Side chain by side chain: a minibinder for ribonuclease 3

The target was ribonuclease 3 from the Terrabacteria group, possibly a single domain of it: MKALLTMLNLPYKDESLYELALTHASFANENQTEKNEKLEFLGDSVIGIMMSDYLYREDLADEGTMTKRRAQAVCEEALVKYAETIKLKDYIKLGRGEMNKGANDAMIADAFEALFGAIYLDLGFKWAQKTFDKVIVPNLNLVWNIKDYKSTLQEYIQAGDKRSISYHITKETGPSHNKEFEASVRLDNIITLGVGTGKTKKEAEQNAAKDALKKGNYDHQETL

The starting design was a minibinder of 64 residues: MTEAEIVAASTIRGALSHIRRKNPSVSDDEIVDIVRRLANGLFPDVDLTDERIRELLDRVKAAQ

The predicted pose of the binder on its target:
């Protein structure tokens, strides 16, 4: 852990915040888990506003493009890519059962957010911004190919409407070793926005979100 | 509005949209508080009140 904080050039004051940020629920007690989740929320908020500000200053063409790029840049896969550049996975504390498998992408992304929460609480906004500029900004070129249609669709819906989206597995076919799933995405649990298929439930849901985005004309690369 | 206020509003709307999506169980009061504190760090010269942040949140929610 100290090696990580030294690599980031952090003048840390309270080492326990960083220890907490890097402790997964499989190792933590209930009190530590609650505090870790609070750090994740805070870190998500810090990253979210700093990313929104960065993308606005890049003078991106329109609201649709900014929404897409924001979703790409702060999705789980993106956070994992930033975390890889600082080898964050190596510092995550796991329980004995989880140590054999290692940290998965969700655990890595959560720890990356919690780390920013810890930096903000310990050192304030200025140091959180410096870390964002050091770790995230130089690696944005790695994330523009990420296709996180679920997150993009949700941001579009929340930007214009207080209504909610939901995903439903509507069909499951094939043998147990070669399943195919169909998913629908619905507005307010009623209005079908899109339908998609995949070899996993997650893939089907992503393809349903992709279909919904196409129907809503969110893809500006199509020409007449 | 001034150019600084327009930039801040755009940044804050994007942040509110992201935070609400990622944290659906967090109350509007908590979201407004954290966003106001963070936005004051980014935009020290813009007067960002709780009322202004709530107005922007209402726009994100599509509530008028």
């Amino acid at each position: 852990m100290k090696a990580l904080l030294t690599m980031l050039n952090l003048p840390y004051k309270d080492e326990s915040l960083y220890e907490l940020a890097l402790t997964h629920a499989s190792f933590a007690n209930e009190n530590q888990t609650e505090k870790n989740e609070k750090l994740e929320f805070l870190g998500d908020s810090v990253i979210g506003i700093m990313m929104s500000d960065y993308l606005y200053r890049e003078d991106l063409a329109d609201e649709g493009t900014m929404t897409k790029r924001r979703a790409q840049a702060v999705c789980e896969e993106a956070l994992v890519k930033y975390a890889e550049t600082i080898k964050l996975k190596d510092y995550i504390k796991l329980g004995r059962g989880e140590m054999n498998k290692g940290a998965n992408d969700a655990m890595i992304a959560d720890a990356f957010e919690a780390l920013f929460g810890a930096i903000y609480l310990d050192l304030g906004f200025k140091w959180a911004q410096k870390t964002f500029d050091k770790v995230i900004v130089p690696n944005l070129n790695l994330v523009w190919n990420i296709k996180d249609y679920k997150s993009t669709l949700q941001e579009y819906i929340q930007a214009g409407d207080k209504r909610s989206i939901s995903y439903h597995i509507t069909k499951e076919t094939g043998p147990s070793h070669n399943k195919e799933f169909e998913a629908s995405v619905r507005l307010d649990n009623i209005i079908t926005l899109g339908v998609g298929t995949g070899k996993t439930k997650k893939e089907a849901e992503q393809n349903a979100a992709k279909d919904a985005l196409k129907k809503g004309n969110y893809d500006h690369q199509e020409t007449l | 509005m001034t150019e600084a206020e327009i930039v801040a509003a755009s940044t804050i709307r994007g942040a509110l949209s992201h935070i609400r999506r990622k944290n659906p169980s967090v109350s509007d009061d908590e979201i407004v508080d954290i966003v106001r504190r963070l936005a004051n760090g980014l935009f020290p010269d813009v007067d960002l009140t709780d009322e202004r942040i709530r107005e922007l949140l209402d726009r994100v929610k599509a509530a008028q």

Every structure and binding outcome here came from computation, not from experiment.

The first round gave the binder tyrosine in place of His18, threonine in place of Arg20 and isoleucine in place of Gly41. Together they were predicted to be highly detrimental to binding. His18 had hydrogen-bonded to the target's Asp44 and rested against its Gly48 and Val74, while the other two residues only grazed the surface. Perhaps tyrosine was too bulky there, but the variant could not be placed reliably, so that remained a guess. The starting sequence stayed as the working design.

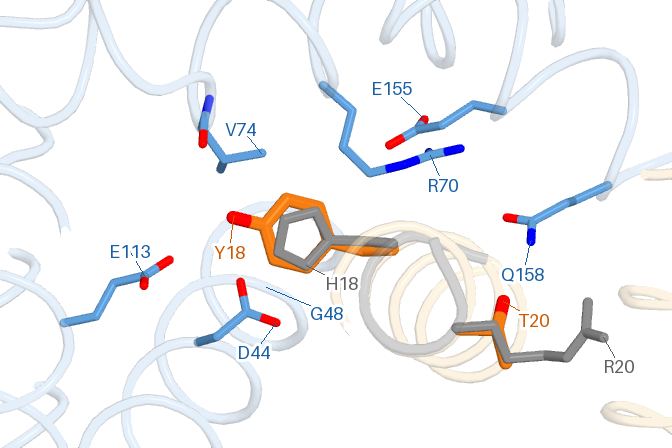
Tyrosine in place of His18 and threonine in place of Arg20, overlaid on the earlier pose near target Asp44, Val74 and Gln158, with old side chains gray, new ones orange and target residues blue. Throughout, dashed lines are the polar contacts of just the one model drawn; only those that persist from model to model count as bonds in the text.

Round two tried asparagine in place of Val26, methionine in place of Ala39 and glycine in place of Ala62. This change sharply reduced the predicted affinity. Met39 reached the target's Ile49, but Asn26 gave up valine's contact with target Phe41, and the binder's Thr11 lost its backbone hydrogen bond to target Ser52. An amide is a poor substitute for a greasy side chain beside an aromatic ring, and glycine tends to loosen helices, so either could have contributed.

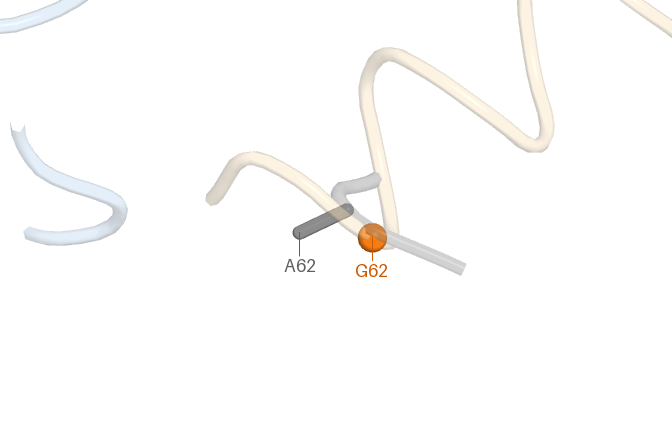
Glycine in place of Ala62, with the old binder overlaid on the new pose and no target residue close enough to draw.

Round three put aspartate in place of Gly41. This variant was predicted to be a stronger binder than the working design. Glycine, in the binder's second helix, had only brushed the target's Phe125, whereas aspartate had a side chain to lay against the ring. That added contact, and perhaps a steadier helix, could explain the gain. Asp41 was carried forward.

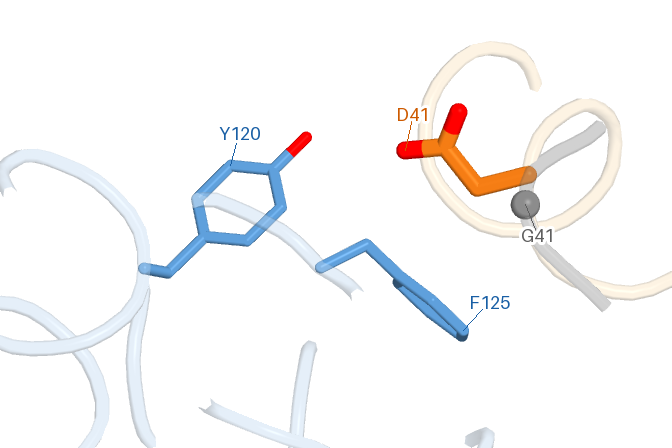
Aspartate in place of Gly41, beside target Tyr120 and Phe125.

Round four brought serine in place of Thr11, valine in place of Arg37 and serine in place of Asp41. Once they were introduced, the modelled interaction weakened greatly, and no dependable pose emerged. Thr11 had sat against the target's Ser52 and Asp53, Asp41 against its Phe125, and Arg37 just within reach of its Tyr120. The smaller serines may have surrendered useful packing, although no replacement could be blamed individually.

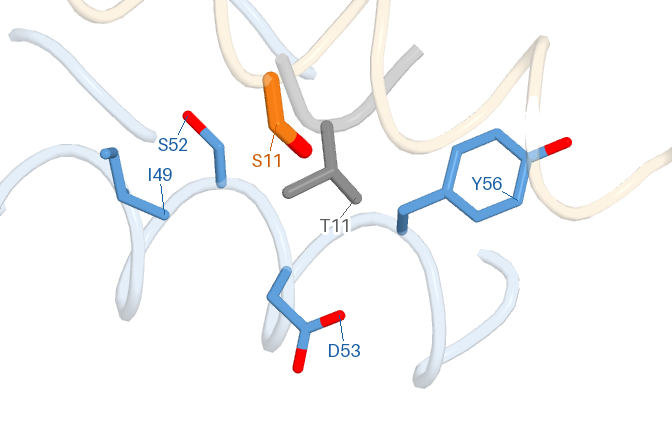
Serine in place of Thr11, near target Ile49, Ser52, Asp53 and Tyr56.

In round five, the binder received leucine in place of Arg21, asparagine in place of Arg37 and valine in place of Leu38. The predicted outcome was a steep decline. Positions 21 and 37 made little or no contact before or after. Leu38, however, had nestled among the target's Ser45, Val46, Ile49, Tyr120 and Phe125, and valine no longer reached Ser45. Being shorter and less comfortable in a helix, it probably filled this largely hydrophobic patch less well.

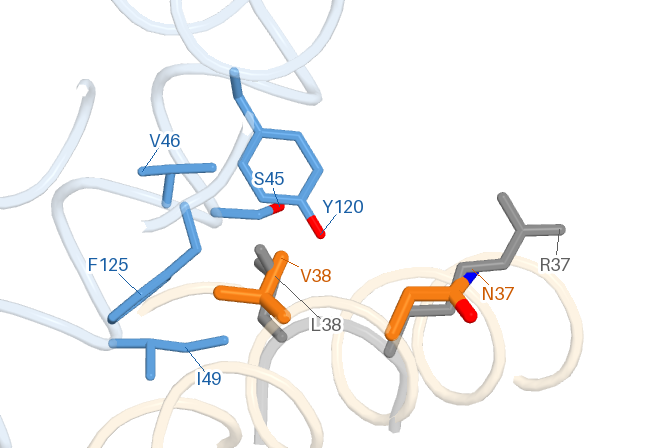
Valine in place of Leu38 and asparagine in place of Arg37, near target Ser45, Ile49, Tyr120 and Phe125.

Round six tested histidine in place of Glu3. Basically, it moved predicted binding almost nowhere. Neither side chain, near the start of the first helix, held a lasting contact with the target, so there was apparently little to gain or lose in this pose. The working design kept its glutamate.

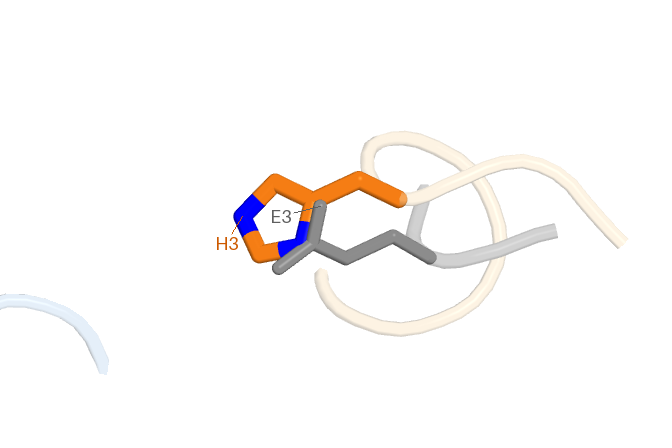
Histidine in place of Glu3, with no target residue near enough to show.

Round seven combined arginine in place of His18, asparagine in place of Lys22 and isoleucine in place of Leu38. Applied to this binder, they were predicted to be detrimental. Arg18 formed a salt bridge with the target's Asp44 and a hydrogen bond to the backbone of its Val74. But Asn22 traded lysine's salt bridges to target Asp44 and Glu113 for a hydrogen bond to Asp44, and Ile38 lost touch with target Phe125. Those losses seemed to outweigh what arginine offered the acidic patch.

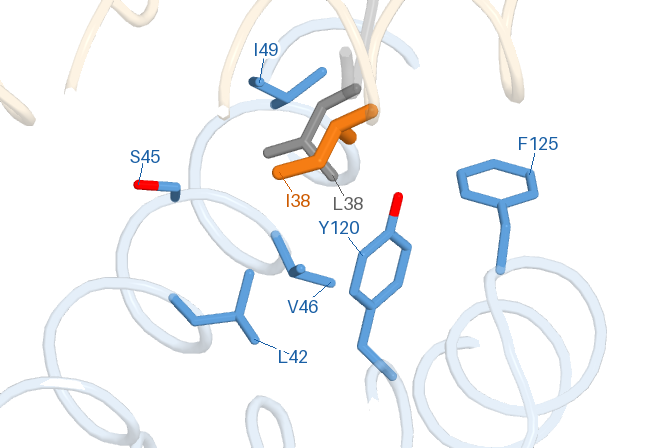
Isoleucine in place of Leu38, among target Ser45, Val46, Ile49, Tyr120 and Phe125.

Round eight used histidine in place of Glu3, leucine in place of Ile34 and valine in place of the binder's Leu42. This change greatly enhanced the predicted affinity. The binder shifted, and His3 now hydrogen-bonded to the target's Asp53 and leaned on its Tyr56 and Arg57. The binder's Ile6 also met Tyr56, while its Val7 moved from that ring to target Ile49 and Ser52.

Leu34 and Val42 kept their predecessors' partners: the target's Phe41, Leu42 and Ser45 for the former, and its Ile49, Asp53 and Phe125 for the latter. Since histidine alone had made no real difference, reshaping the second helix may have let the first settle where histidine was useful. All three replacements entered the working design.

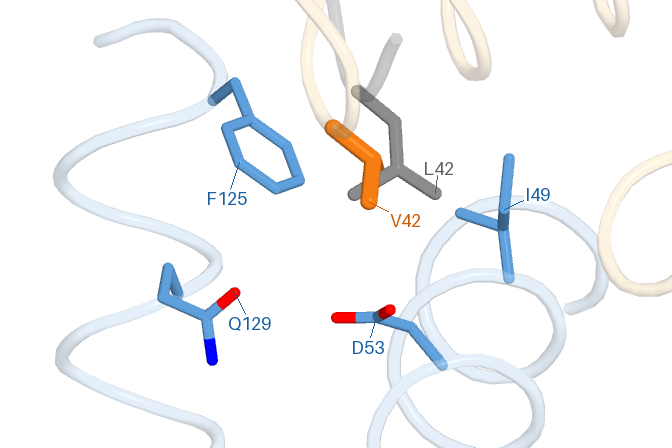
Valine in place of the binder's Leu42, beside target Ile49, Asp53 and Phe125.

Round nine put valine in place of Ile6. In predicted binding, this variant was about the same as the working design. Valine touched the target's Tyr56 and Met66 just as isoleucine had, suggesting that the extra carbon mattered little. Ile6 stayed.

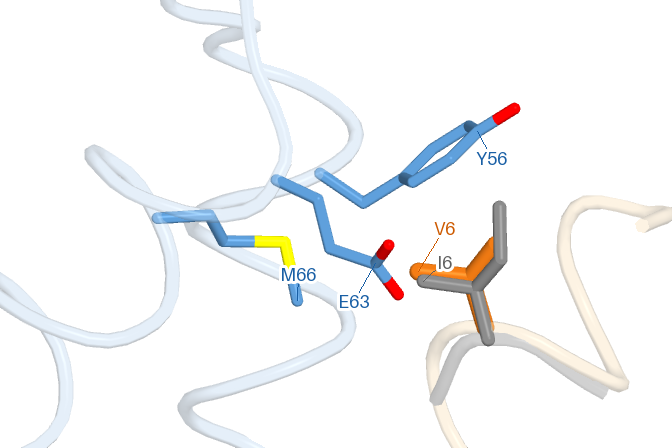
Valine in place of Ile6, near target Tyr56, Glu63 and Met66.

Round ten tried isoleucine in place of Ala15. With it, the computed interaction weakened severely. Alanine's small methyl group had rested on the target's Phe41, and a larger, branched side chain may not have fitted in this version of the binder. The variant had no trustworthy pose in which to check that idea.

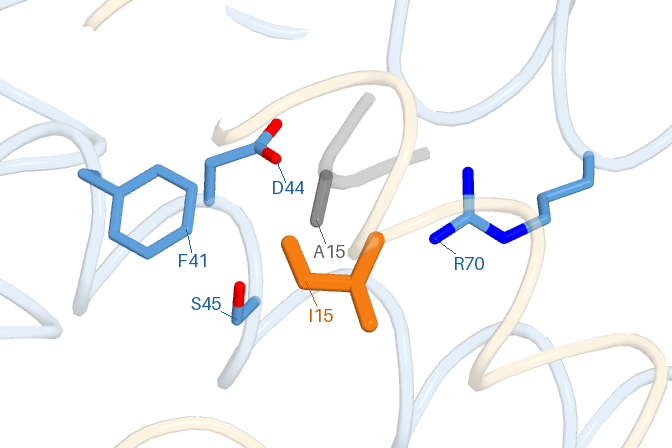
Isoleucine in place of Ala15, overlaid on the earlier pose near target Phe41, Asp44 and Ser45.

Round eleven introduced lysine in place of His3, valine in place of Ile6 and alanine in place of Val42. The result was a decline in predicted binding. Lys3 made a salt bridge with the target's Asp53, but brought its positive charge close to target Arg57. Val6 lost contact with target Met66, and Ala42 with target Asp53. Repulsion and thinner packing were both plausible costs.

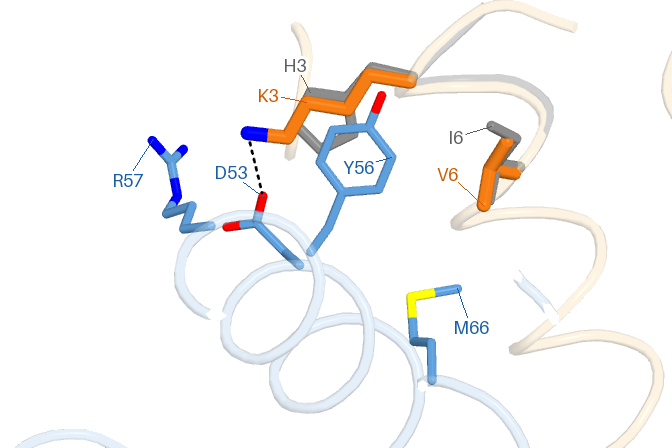
Lysine in place of His3 and valine in place of Ile6, near target Asp53, Tyr56, Arg57 and Met66.

Round twelve took valine in place of Ile6, aspartate in place of Ser10 and isoleucine in place of Ala15. They pushed predicted binding far downward. Ser10 had hydrogen-bonded to the target's Ser52 and Arg70, but the variant's placement was too uncertain to show what aspartate did. As in round ten, the binder may have had trouble accommodating Ile15.

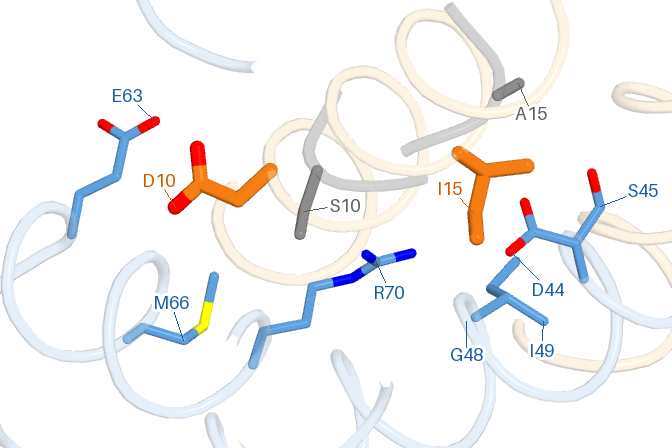
Isoleucine in place of Ala15 and aspartate in place of Ser10, overlaid on the earlier pose near target Ser45, Met66 and Arg70.

Round thirteen placed tyrosine in place of both His3 and Thr11, with leucine in place of Ser17. The set was predicted to be very harmful to binding. Tyr3 hydrogen-bonded to the target's Asp53 and Arg57, Tyr11 to its Ser45, and position 17 remained marginal. Yet the binder's Val7, Ala15 and His18 lost their packing against target Ile49, Phe41 and Glu40, respectively. A large ring at position 11 may have wedged the first helix away, costing more than the new hydrogen bonds repaid.

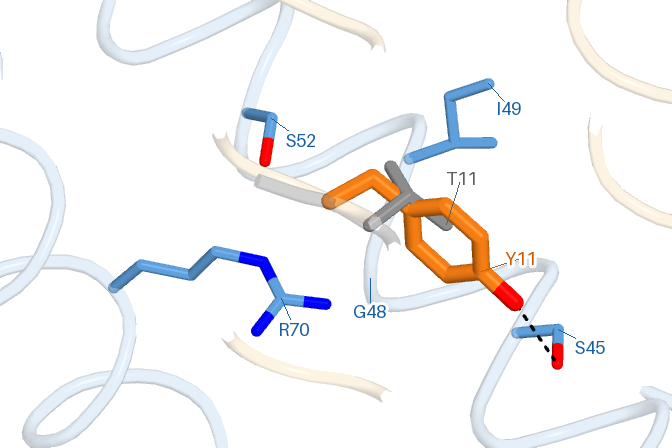
Tyrosine in place of Thr11, beside target Ser45, Gly48 and Ile49.

Round fourteen tested lysine in place of His3 by itself. This replacement greatly reduced the modelled affinity. Histidine's contacts with the target's Asp53, Tyr56 and Arg57 disappeared, and lysine found no stable partner. The pose shifted, taking the binder's Ile6 off target Tyr56 and Val7 off target Ile49 and Asp53. Together with round eleven, this suggested that a compact, mostly neutral ring suited the site better than a flexible positive chain.

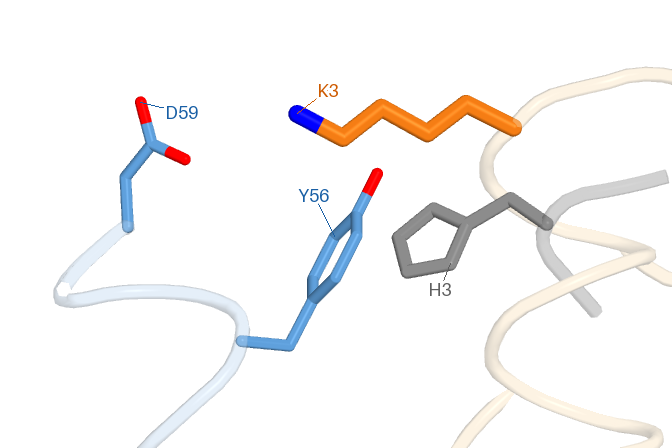
Lysine in place of His3, with the old binder overlaid on the new pose, near target Tyr56 and Asp59.

Round fifteen put leucine in place of Val26. This variant was predicted to be a much weaker binder than the working design. Valine had touched the target's Phe41 from the loop after the first helix. Leucine is also hydrophobic, so its length or shape may have been the difficulty, but there was no credible pose to confirm it.

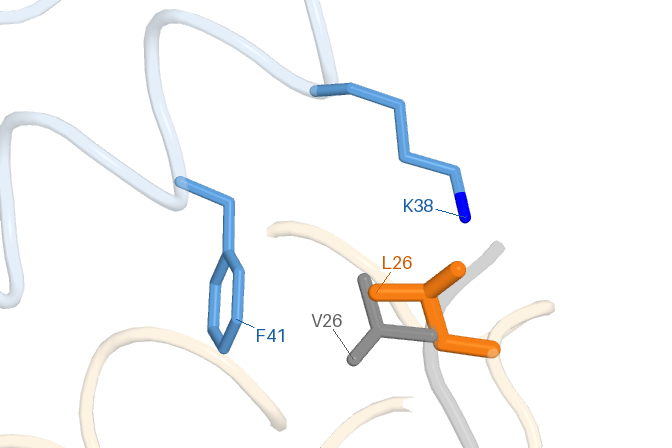
Leucine in place of Val26, overlaid on the earlier pose near target Lys38 and Phe41.

Round sixteen combined aspartate in place of Ser10, isoleucine in place of Ala15 and leucine in place of Pro24. Once these were introduced, the predicted interaction strengthened. Asp10 kept the hydrogen bond to the target's Ser52, pressed against its Met66 and formed a salt bridge with its Arg70, despite lying near the like charge of target Glu155. Ile15 touched target Phe41 and Ser45, and Leu24 settled onto that same phenylalanine, which proline had only skimmed. Elsewhere, the binder's Lys22 gained a salt bridge to target Glu40, while its Arg13 lost one to target Glu63.

Round twelve had also contained Asp10 and Ile15, but alongside Val6 and Pro24. Because Val6 alone had been neutral, Leu24 was the likelier reason for the reversal, perhaps freeing the loop to make room for Ile15. It was never tested alone, however, and keeping Ile6 may also have mattered. All three replacements were kept.

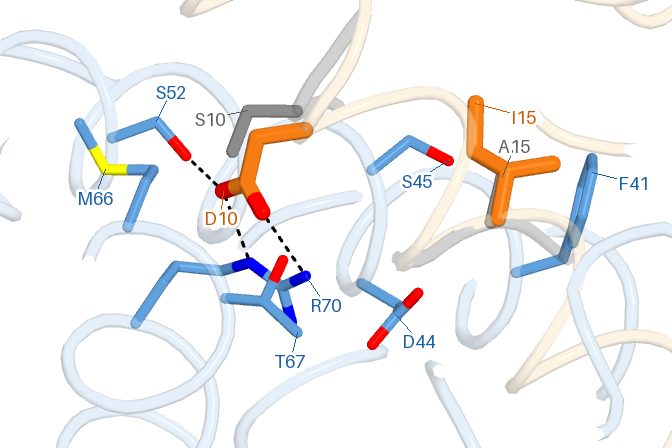
Aspartate in place of Ser10 and isoleucine in place of Ala15, near target Phe41, Ser45, Ser52 and Arg70.

That variant was the best overall, with a confidently modelled interface and far better predicted binding than the start. It carried His3, Asp10, Ile15, Leu24, Leu34, Asp41 and Val42, and its sequence was: MTHAEIVAADTIRGILSHIRRKNLSVSDDEIVDLVRRLANDVFPDVDLTDERIRELLDRVKAAQ

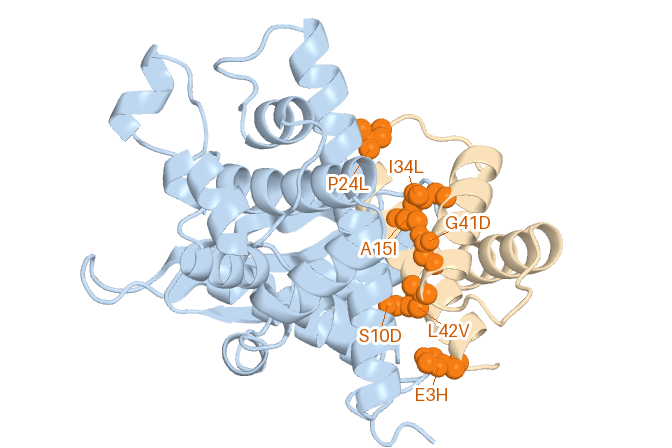
The whole final complex, with the target pale blue, the binder pale orange and the side chains that differ from the start as orange spheres.

So what did this target want? The predictions favored closely fitted hydrophobic side chains over two patches. The binder's Ile15, Ile19, Leu24, Val26 and Leu34 gathered around the target's Phe41. Its Val7, Thr11, Leu38 and Val42 covered target Ile49, and its Asp41 extended that patch by lying against target Phe125 and hydrogen-bonding to target Tyr120. Around this packing, they favored complementary polar groups: histidine at binder position 3 for the target's Asp53, aspartate at 10 for its Arg70, and lysine at 22 for its acidic Glu40 and Asp110.

They argued against lysine at binder position 3 and leucine at 26, and against isoleucine at 15 in the designs that retained Pro24. Less certainly, since these came in combinations, they disfavored tyrosine at 11 or 18, a polar residue at 26, valine or isoleucine at 38, and trimming the side chains at 11, 41 or 42. Above all, they favored side chains that fitted together, since the predicted worth of a replacement could depend on what accompanied it.